The target is a BON domain-containing protein from Xaviernesmea. Its site spans two helices and their neighboring loops, and the binder is an antibody Fv. Every statement here about structure or binding rests on computation, not on experiment.

The target sequence: MVYKERMFHEAPAKEQAANGVAALESRVADALAADHALDATGISVISHGNGVTLGGLAGSQKEIAQAEEIARRVEGVDEVVNQIALTQTGTH

The starting heavy and light chains: VH: EVQLVESGGGLVQPGGSLRLSCVASGFTFSEHDMNWVRQAPGKGLEWLSYIGYIAGFDYYADSVKGRFTISRDNAKNSMYLQMNSLRAEDTAVYYCVRENFIQTPRYVKNPFDSWGQGTLVTVSS VL: DIVMTQSPLSLPVTPGEPASISCRSSQSLQKASLILLDWYLQKPGQSPQLLIYLASKRFSGVPDRFSGSGSGTDFTLKISRVEAEDVGVYYCMQSKNLVTFGQGTRLEIK

Here is the predicted structure of the unmutated complex.
Amino acid sequence: MVYKERMFHEAPAKEQAANGVAALESRVADALAADHALDATGISVISHGNGVTLGGLAGSQKEIAQAEEIARRVEGVDEVVNQIALTQTGTH
Amino acid sequence: EVQLVESGGGLVQPGGSLRLSCVASGFTFSEHDMNWVRQAPGKGLEWLSYIGYIAGFDYYADSVKGRFTISRDNAKNSMYLQMNSLRAEDTAVYYCVRENFIQTPRYVKNPFDSWGQGTLVTVSS
Amino acid sequence: DIVMTQSPLSLPVTPGEPASISCRSSQSLQKASLILLDWYLQKPGQSPQLLIYLASKRFSGVPDRFSGSGSGTDFTLKISRVEAEDVGVYYCMQSKNLVTFGQGTRLEIK
């Protein structure tokens, strides 16, 4: 399972901001964007150490759950806090 | 060696049903998202459906939504496409396609990197 | 829906000469830091095979005579010196919003 075999962030932490290594936040955003079935345009990603918080809006509960699983798949992510809300919750 | 082998194609009448199978080998099937893509005779490629490596995440093109159901059985290294209410325009070669989750220091991407040889479905009176 | 338009649809080429295939999308294929445009080759009687992903990255085992470029809505696949084994239909594919293929470009040796 990719999650179980992911390298701990502490090994690459010295080089996380080094030449050629994208920030964890950017790599999670890319993973969400790369999923052709997930509409990630309303989803925000904020990193804090080796954890990420997902925020914003998605169109279904399935997409909210899928976004979390994609984020967990990214190397260096130890924790995901999912704060994504449904798009239609804010509709009058 | 990565291999994807589709089966279950054949001749079926309009309104009929057919179930396609794809058996995978040479990689850890349970770690890969999978897709179905079809190609009508003499035509281009059309994406149909996706199933995530974690069950419960399945998506469909509008042209097949409500008629086709994708599923997988990781214990059997297999993916399936249940096709109901078949129409003449569903006549095509159907391909099983693997996504490969690629992580580099600079980017993440899921290309369609392995395709099966396809199985022919003919929908005709 | 993102419409993908290829040109030319038919491309006869003399062996050893360069070839260029254009792909245009109805919307930008930029998303996050990615350009979600891939290229496939379907040789006669075979299933498609991946050539280029992320507009410009060559897949493993693909000869370096193949190169991809472009951003936004305009993309190009180039073959620096066409060989007989390059015959087939070339497809561009977007994966920004579901998946859509271009109509294909048939490359033939003349």

Numbering is sequential along each chain, with no antibody scheme. One target helix offers D30 and several alanines, leading into a loop with D35, H36 and A37. The other presents K62, Q66, E69 and R73. The heavy chain reaches both helices, while the light chain meets the first, and both contact target H36. Each round makes swaps in the parent, the best design so far.

What happens with heavy Y50E/V108Y? The variant is predicted to bind far more weakly, and the parent stays. Heavy Y50 hydrogen-bonds to target D35, and heavy V108 rests against target R27 and A31. Glutamate may repel the aspartate, or tyrosine may crowd the helix, but the variant cannot be placed reliably, so both ideas are inferences.

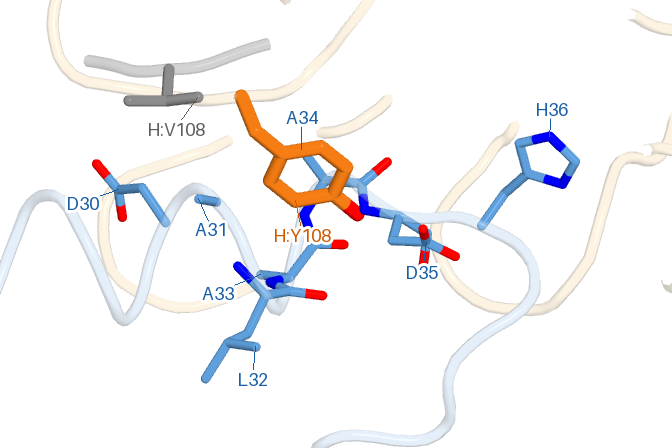
Heavy V108Y is laid onto the parent's pose near target D30 to H36, with the old side chain gray, the new one orange and the target blue. These views use one predicted model apiece and draw its polar contacts as dashes; only those that persist from model to model count as bonds in the text.

How about heavy Y50I/R106H? Predicted binding is about the same, so neither swap is kept. Heavy I50 still lies against target H36 and A37 but cannot hydrogen-bond to D35, while heavy H106 bonds to the backbone of target G20. Elsewhere, packing grows and the salt bridge from heavy D33 to target R73 disappears. Gains and losses may cancel.

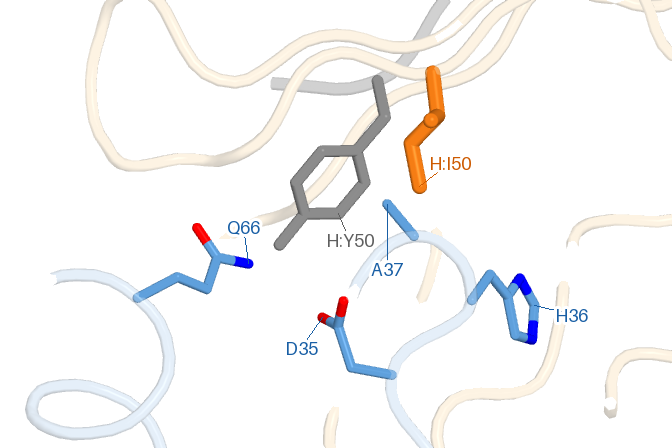
Heavy Y50I is shown with target D35, H36, A37 and Q66.

What does heavy F57Y/D58M/F101P do? It is computed to be strongly unfavorable and is dropped. In the parent, heavy F57 lies along the target helix from K62 to E69, the heavy D58 backbone bonds to target K62, and heavy F101 leans on target R73. Proline removes an aromatic ring and could bend CDR-H3, though no dependable structure emerges to show this.

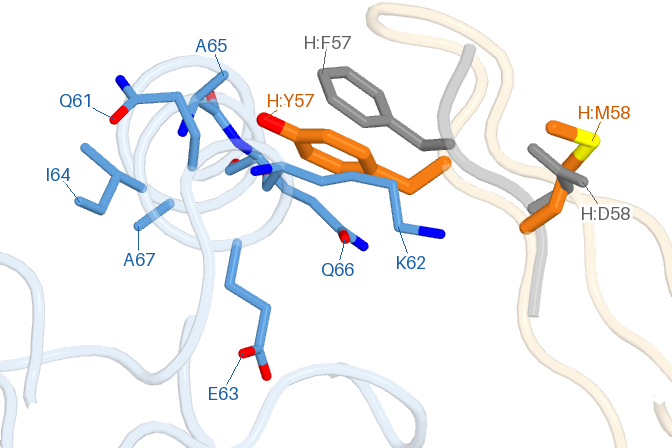
Heavy F57Y/D58M is laid onto the parent's pose along target Q61 to A67.

Where does heavy F101L/P105Y lead? This pair is predicted to bind much more weakly and is discarded. Its contacts are uncertain, but the parent uses heavy F101 against target R73, and heavy P105 against target V21 and the A22 backbone. Losing either the flat ring or proline's constraint on the loop could be costly.

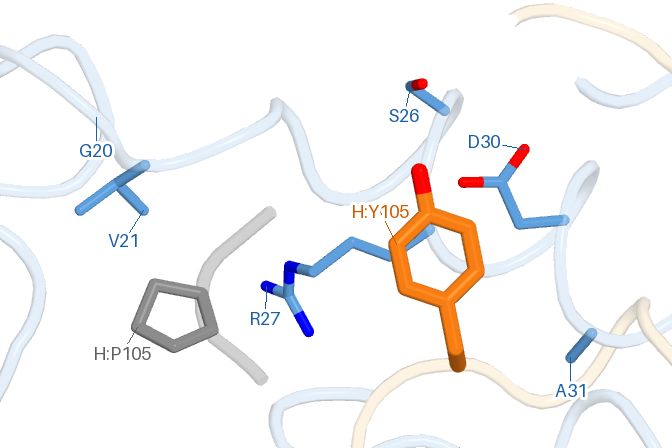
Heavy P105Y is laid onto the parent's pose near target G20, V21, R27 and D30.

What would you expect of heavy Y50V/Q103F with light S33K? The combination is computed to be highly unfavorable, leaving the parent in place. All three original side chains make hydrogen bonds: heavy Y50 to target D35, heavy Q103 to the backbone of target R73 and E75, and light S33 to target D30. Valine and phenylalanine cannot supply such bonds, but without a trustworthy pose the cause stays open.

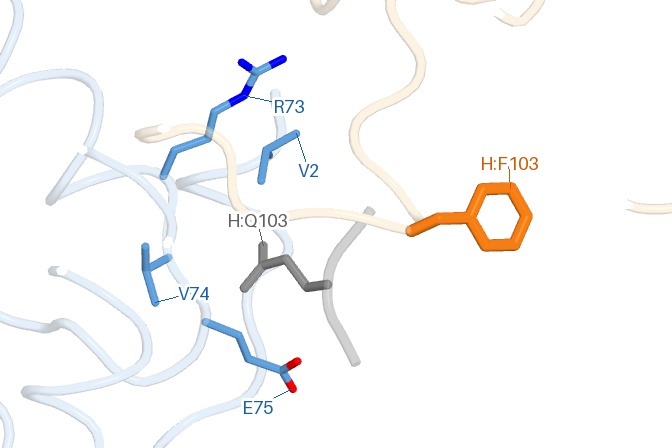
Heavy Q103F is laid onto the parent's pose beside target R73, V74 and E75.

How does heavy E31D/D58P fare? It is predicted to bind more weakly and is set aside. Heavy D31 preserves the backbone hydrogen bond to target R73, whereas heavy P58 loses the one to target K62. Heavy P105 also leaves target V21. The contacts suggest proline's restricted backbone as a cause, without clearing the other swap.

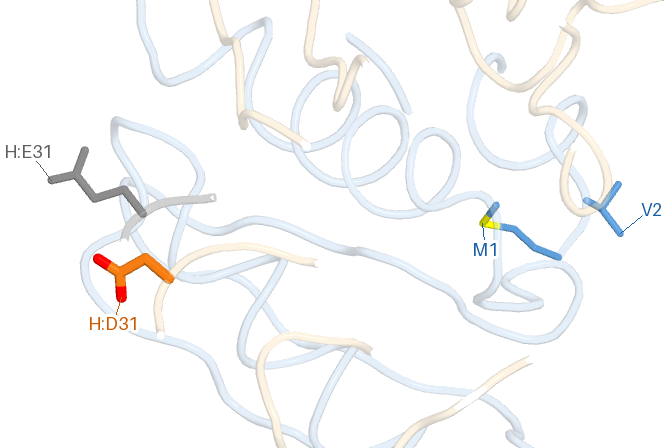
Heavy E31D is shown with target M1 and V2.

What comes of heavy I54T with light L98G? The variant is predicted to bind more tightly and becomes the parent. Heavy T54 still touches target E69, and light G98 keeps the backbone-to-backbone bond with target H36, which needs no side chain. The pose shifts, letting heavy Y50 bond to target Q66 and heavy F57 reach target A37. Smaller residues may allow the antibody to settle better, though neither can be credited alone.

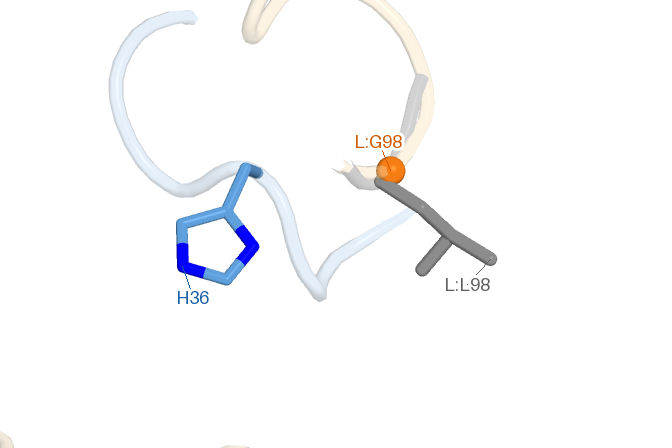
Light L98G is shown at target H36, with the old binder laid onto the new pose.

And heavy N35Q/R106Y? These swaps are computed to be unfavorable and are not carried forward. Heavy Q35 retains a hydrogen bond to target H36, and heavy Y106 meets target G20, where arginine only grazed the target. However, the pose moves and heavy E99 loses its bond to target H36. The longer glutamine may disturb the arrangement around that histidine.

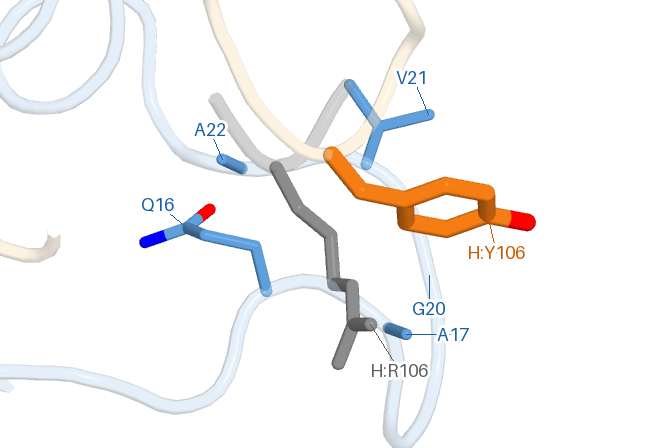
Heavy R106Y is shown near target G20, V21 and A22, with the old binder laid onto the new pose.

What follows from heavy G26V/R106I? The design is predicted to bind far more weakly, so the parent stands. Heavy G26 has no lasting target contact, and heavy R106 only brushes target E15 and D30. With no credible placement for the variant, contacts do not explain the loss. Perhaps glycine permits a backbone shape that valine resists.

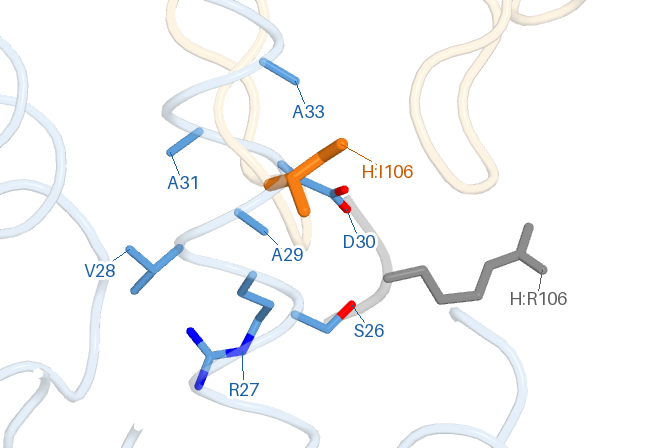
Heavy R106I is laid onto the parent's pose near target R27, D30 and A33.

How would you judge heavy Y107P with light K57Y? Computed binding hardly changes, and the parent is retained. Heavy Y107 only skims target D30, while P107 nestles against target R27, D30, A31 and V74. Light position 57 stays out of contact. In the shifted pose, heavy R106 gains a salt bridge to target D30, but heavy F112 leaves target H36. New contacts need not add up to a net gain.

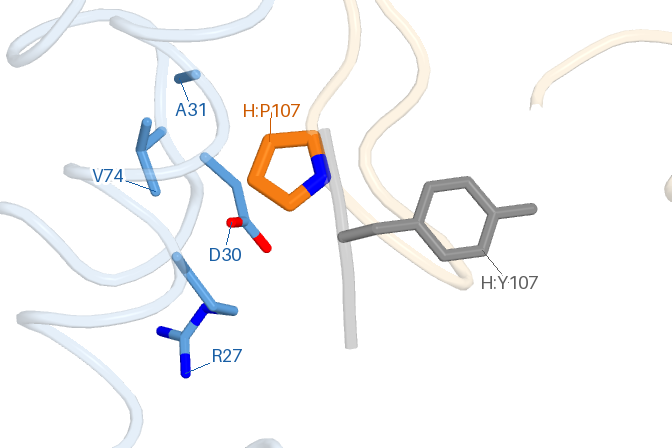
Heavy Y107P is shown with target R27, D30, A31 and V74, with the old binder laid onto the new pose.

What is the effect of heavy R98M/T104Y? It is computed to be roughly neutral and is not adopted. Heavy R98 has no regular partner on the target, and heavy T104 merely grazes target M7, F8 and R27. Although the pose shifts, neither replacement engages the target, which may be why little changes.

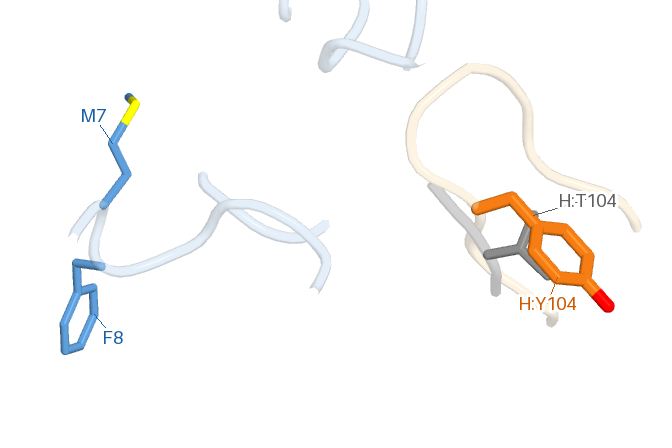
Heavy T104Y is shown with target M7 and F8.

What about heavy P105Y with light A32G? The pair is computed to be strongly unfavorable and is dropped. In this parent, heavy P105 scarcely meets target F8 and R27, and light A32 sits against target D30. The new contacts cannot be established. Heavy P105Y has now accompanied two large losses, suggesting that proline shapes CDR-H3, though each time another swap comes with it.

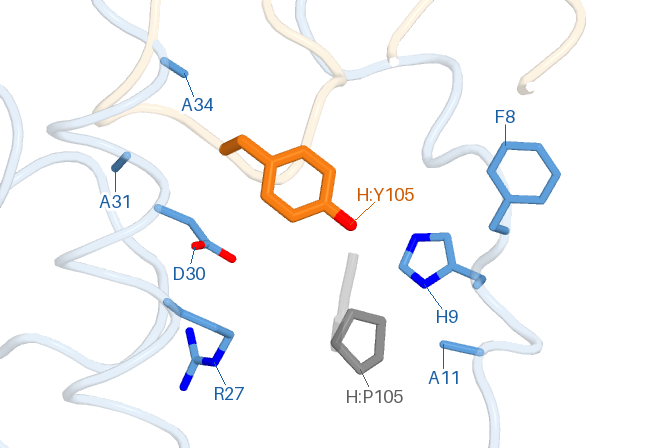
Heavy P105Y is laid onto the parent's pose near target F8, R27, D30 and A31.

Where do heavy R98N/N110D and light N97Q take the design? It is predicted to bind much more weakly, and the parent remains. Heavy R98 makes no lasting contact, heavy N110 lightly touches target A34 and D35, and light N97 brushes target H36. A new aspartate near target D35 could be repelled, but the variant yields no reliable complex against which to check that idea.

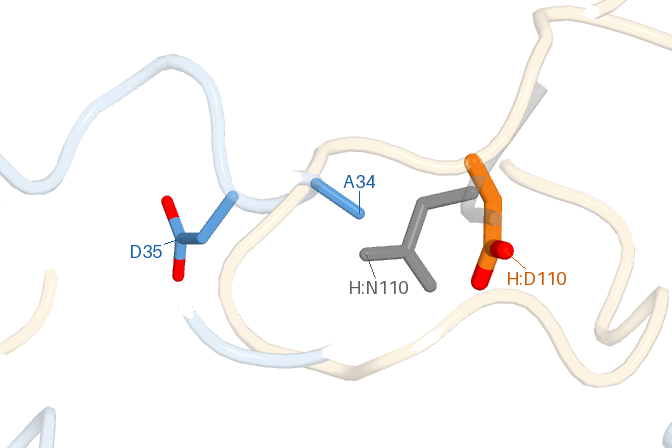
Heavy N110D is laid onto the parent's pose beside target A34 and D35.

What do you make of heavy T104D with light F59Y? Predicted binding is essentially unchanged, and neither swap is kept. Heavy D104 lacks even threonine's glancing contacts, and light position 59 holds no target contact with either ring. Heavy position 104 thus appears to tolerate both an aromatic and an acid.

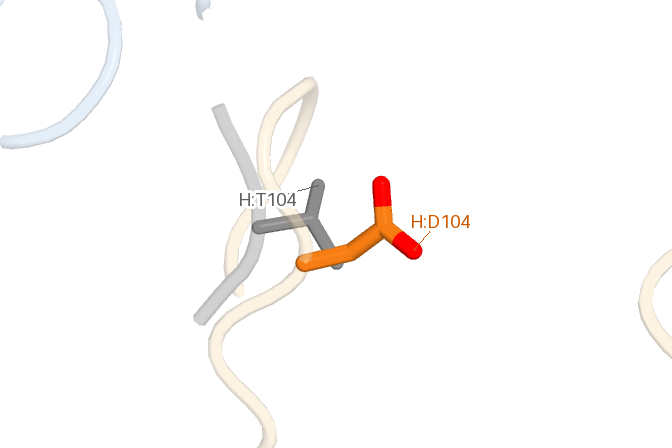
Heavy T104D is shown with the old binder laid onto the new pose and no target residue close enough to draw.

How does heavy D33N/Y53F with light K57L turn out? It is predicted to bind far more tightly and becomes the parent. Heavy D33 forms a salt bridge with target R73 but sits near the like charge of target D35. Neutral N33 gives up that bridge and hydrogen-bonds to target D35 and Q66, plausibly turning repulsion into attraction.

Heavy F53 loses tyrosine's bond to target E69, but its ring now spreads across target Q66, E69, I70 and R73, whose carbon portions offer a nonpolar surface. As the pose shifts, heavy T54 also bonds to target Q66. Light L57, like the lysine before it, makes no steady contact, so the heavy swaps are the likelier contributors, in unknown shares.

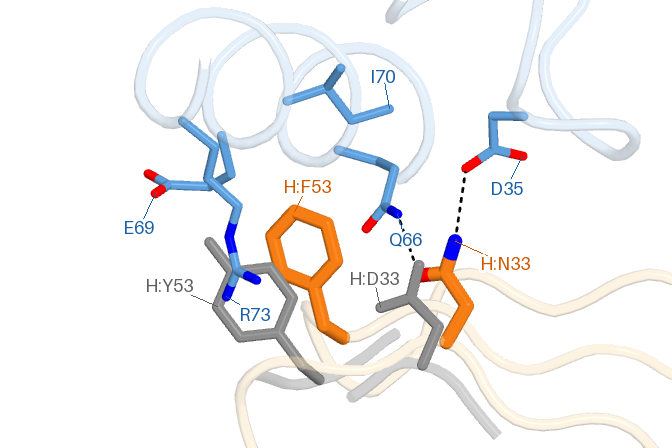
Heavy D33N/Y53F is shown with target D35, Q66, E69, I70 and R73.

What results from heavy K109A with light S95G? The pair is computed to be favorable and is carried forward. Heavy position 109 only grazes target A34 either way. Light S95 has a glancing contact with target H36, whereas G95 bonds to it through the backbone, as heavy N110 now does too. Heavy N35, W47 and Y50 lose their contacts with that histidine. Glycine may make room for it to sit among backbone partners, though the alanine could also contribute.

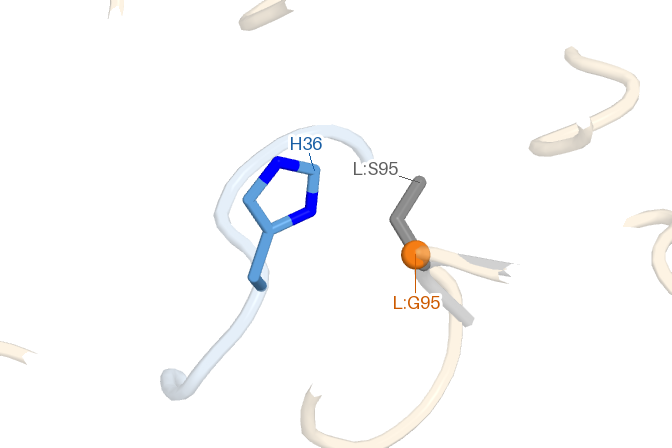
Light S95G is shown with target H36.

What does heavy E31D/F57Y bring? The variant is predicted to bind more weakly, and the parent stays. Heavy D31 adds a salt bridge to target R73. Heavy Y57 bonds to the backbone of target L38 but loses phenylalanine's packing against target A37 and L38. Burying a hydroxyl may cost more than its bond returns. Each swap also appears in an earlier loss, so neither can be singled out.

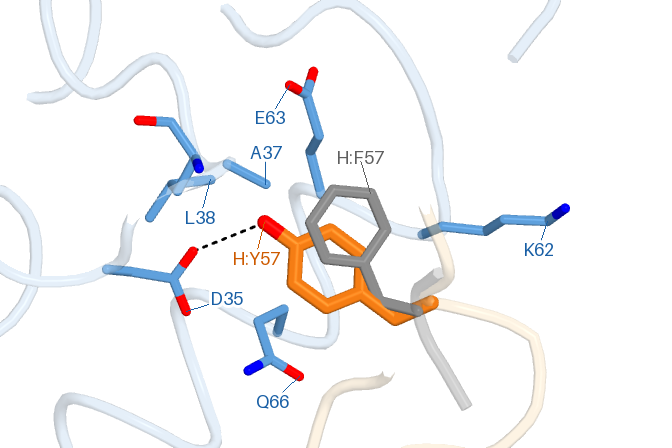
Heavy F57Y is shown near target A37, L38, K62 and Q66, with the old binder laid onto the new pose.

The best design carries heavy D33N/Y53F/I54T/K109A and light K57L/S95G/L98G. It is predicted to bind far more tightly than the start, with a confidently modelled interface.

Its sequences: VH: EVQLVESGGGLVQPGGSLRLSCVASGFTFSEHNMNWVRQAPGKGLEWLSYIGFTAGFDYYADSVKGRFTISRDNAKNSMYLQMNSLRAEDTAVYYCVRENFIQTPRYVANPFDSWGQGTLVTVSS VL: DIVMTQSPLSLPVTPGEPASISCRSSQSLQKASLILLDWYLQKPGQSPQLLIYLASLRFSGVPDRFSGSGSGTDFTLKISRVEAEDVGVYYCMQGKNGVTFGQGTRLEIK

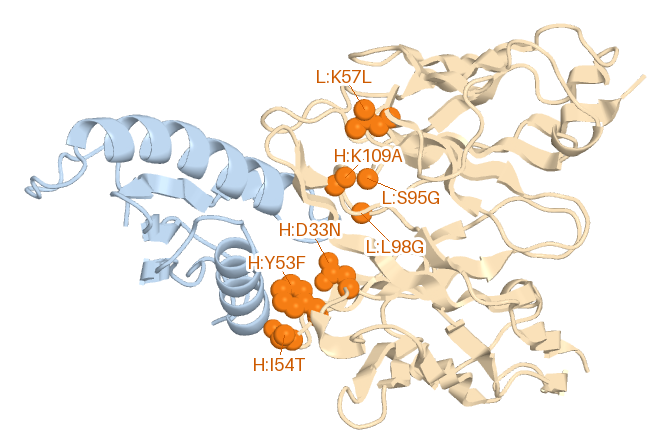
The whole final complex shows the target in pale blue, the binder in pale orange and the side chains that differ from the start as orange spheres.

So what does this target want from a binder? At target D35 and Q66, the predictions favor neutral hydrogen-bonding partners, supplied by heavy N33 and Y50. Along the target helix from K62 to R73, they favor nonpolar rings at heavy F53, F57 and F101. Around target H36, they favor backbone hydrogen bonds from light G95, light G98 and heavy N110, with packing from heavy E99, heavy F112 and light V99. At the edges, the favored design keeps polar heavy Q103 for the backbone of target R73 and E75, light S33 for target D30, and compact heavy V108 against target D30 and A31.

The predictions argue against acids near target D35, proline at heavy 58 or 101, and the swaps heavy E31D, F57Y and P105Y. They also counsel care with residues that may shape loops, such as heavy G26. Because every swap comes with others, these preferences are inferences. Together they favor a binder that meets target D35 without a negative charge, lays nonpolar rings along the helix and leaves target H36 room to reach the antibody's backbone.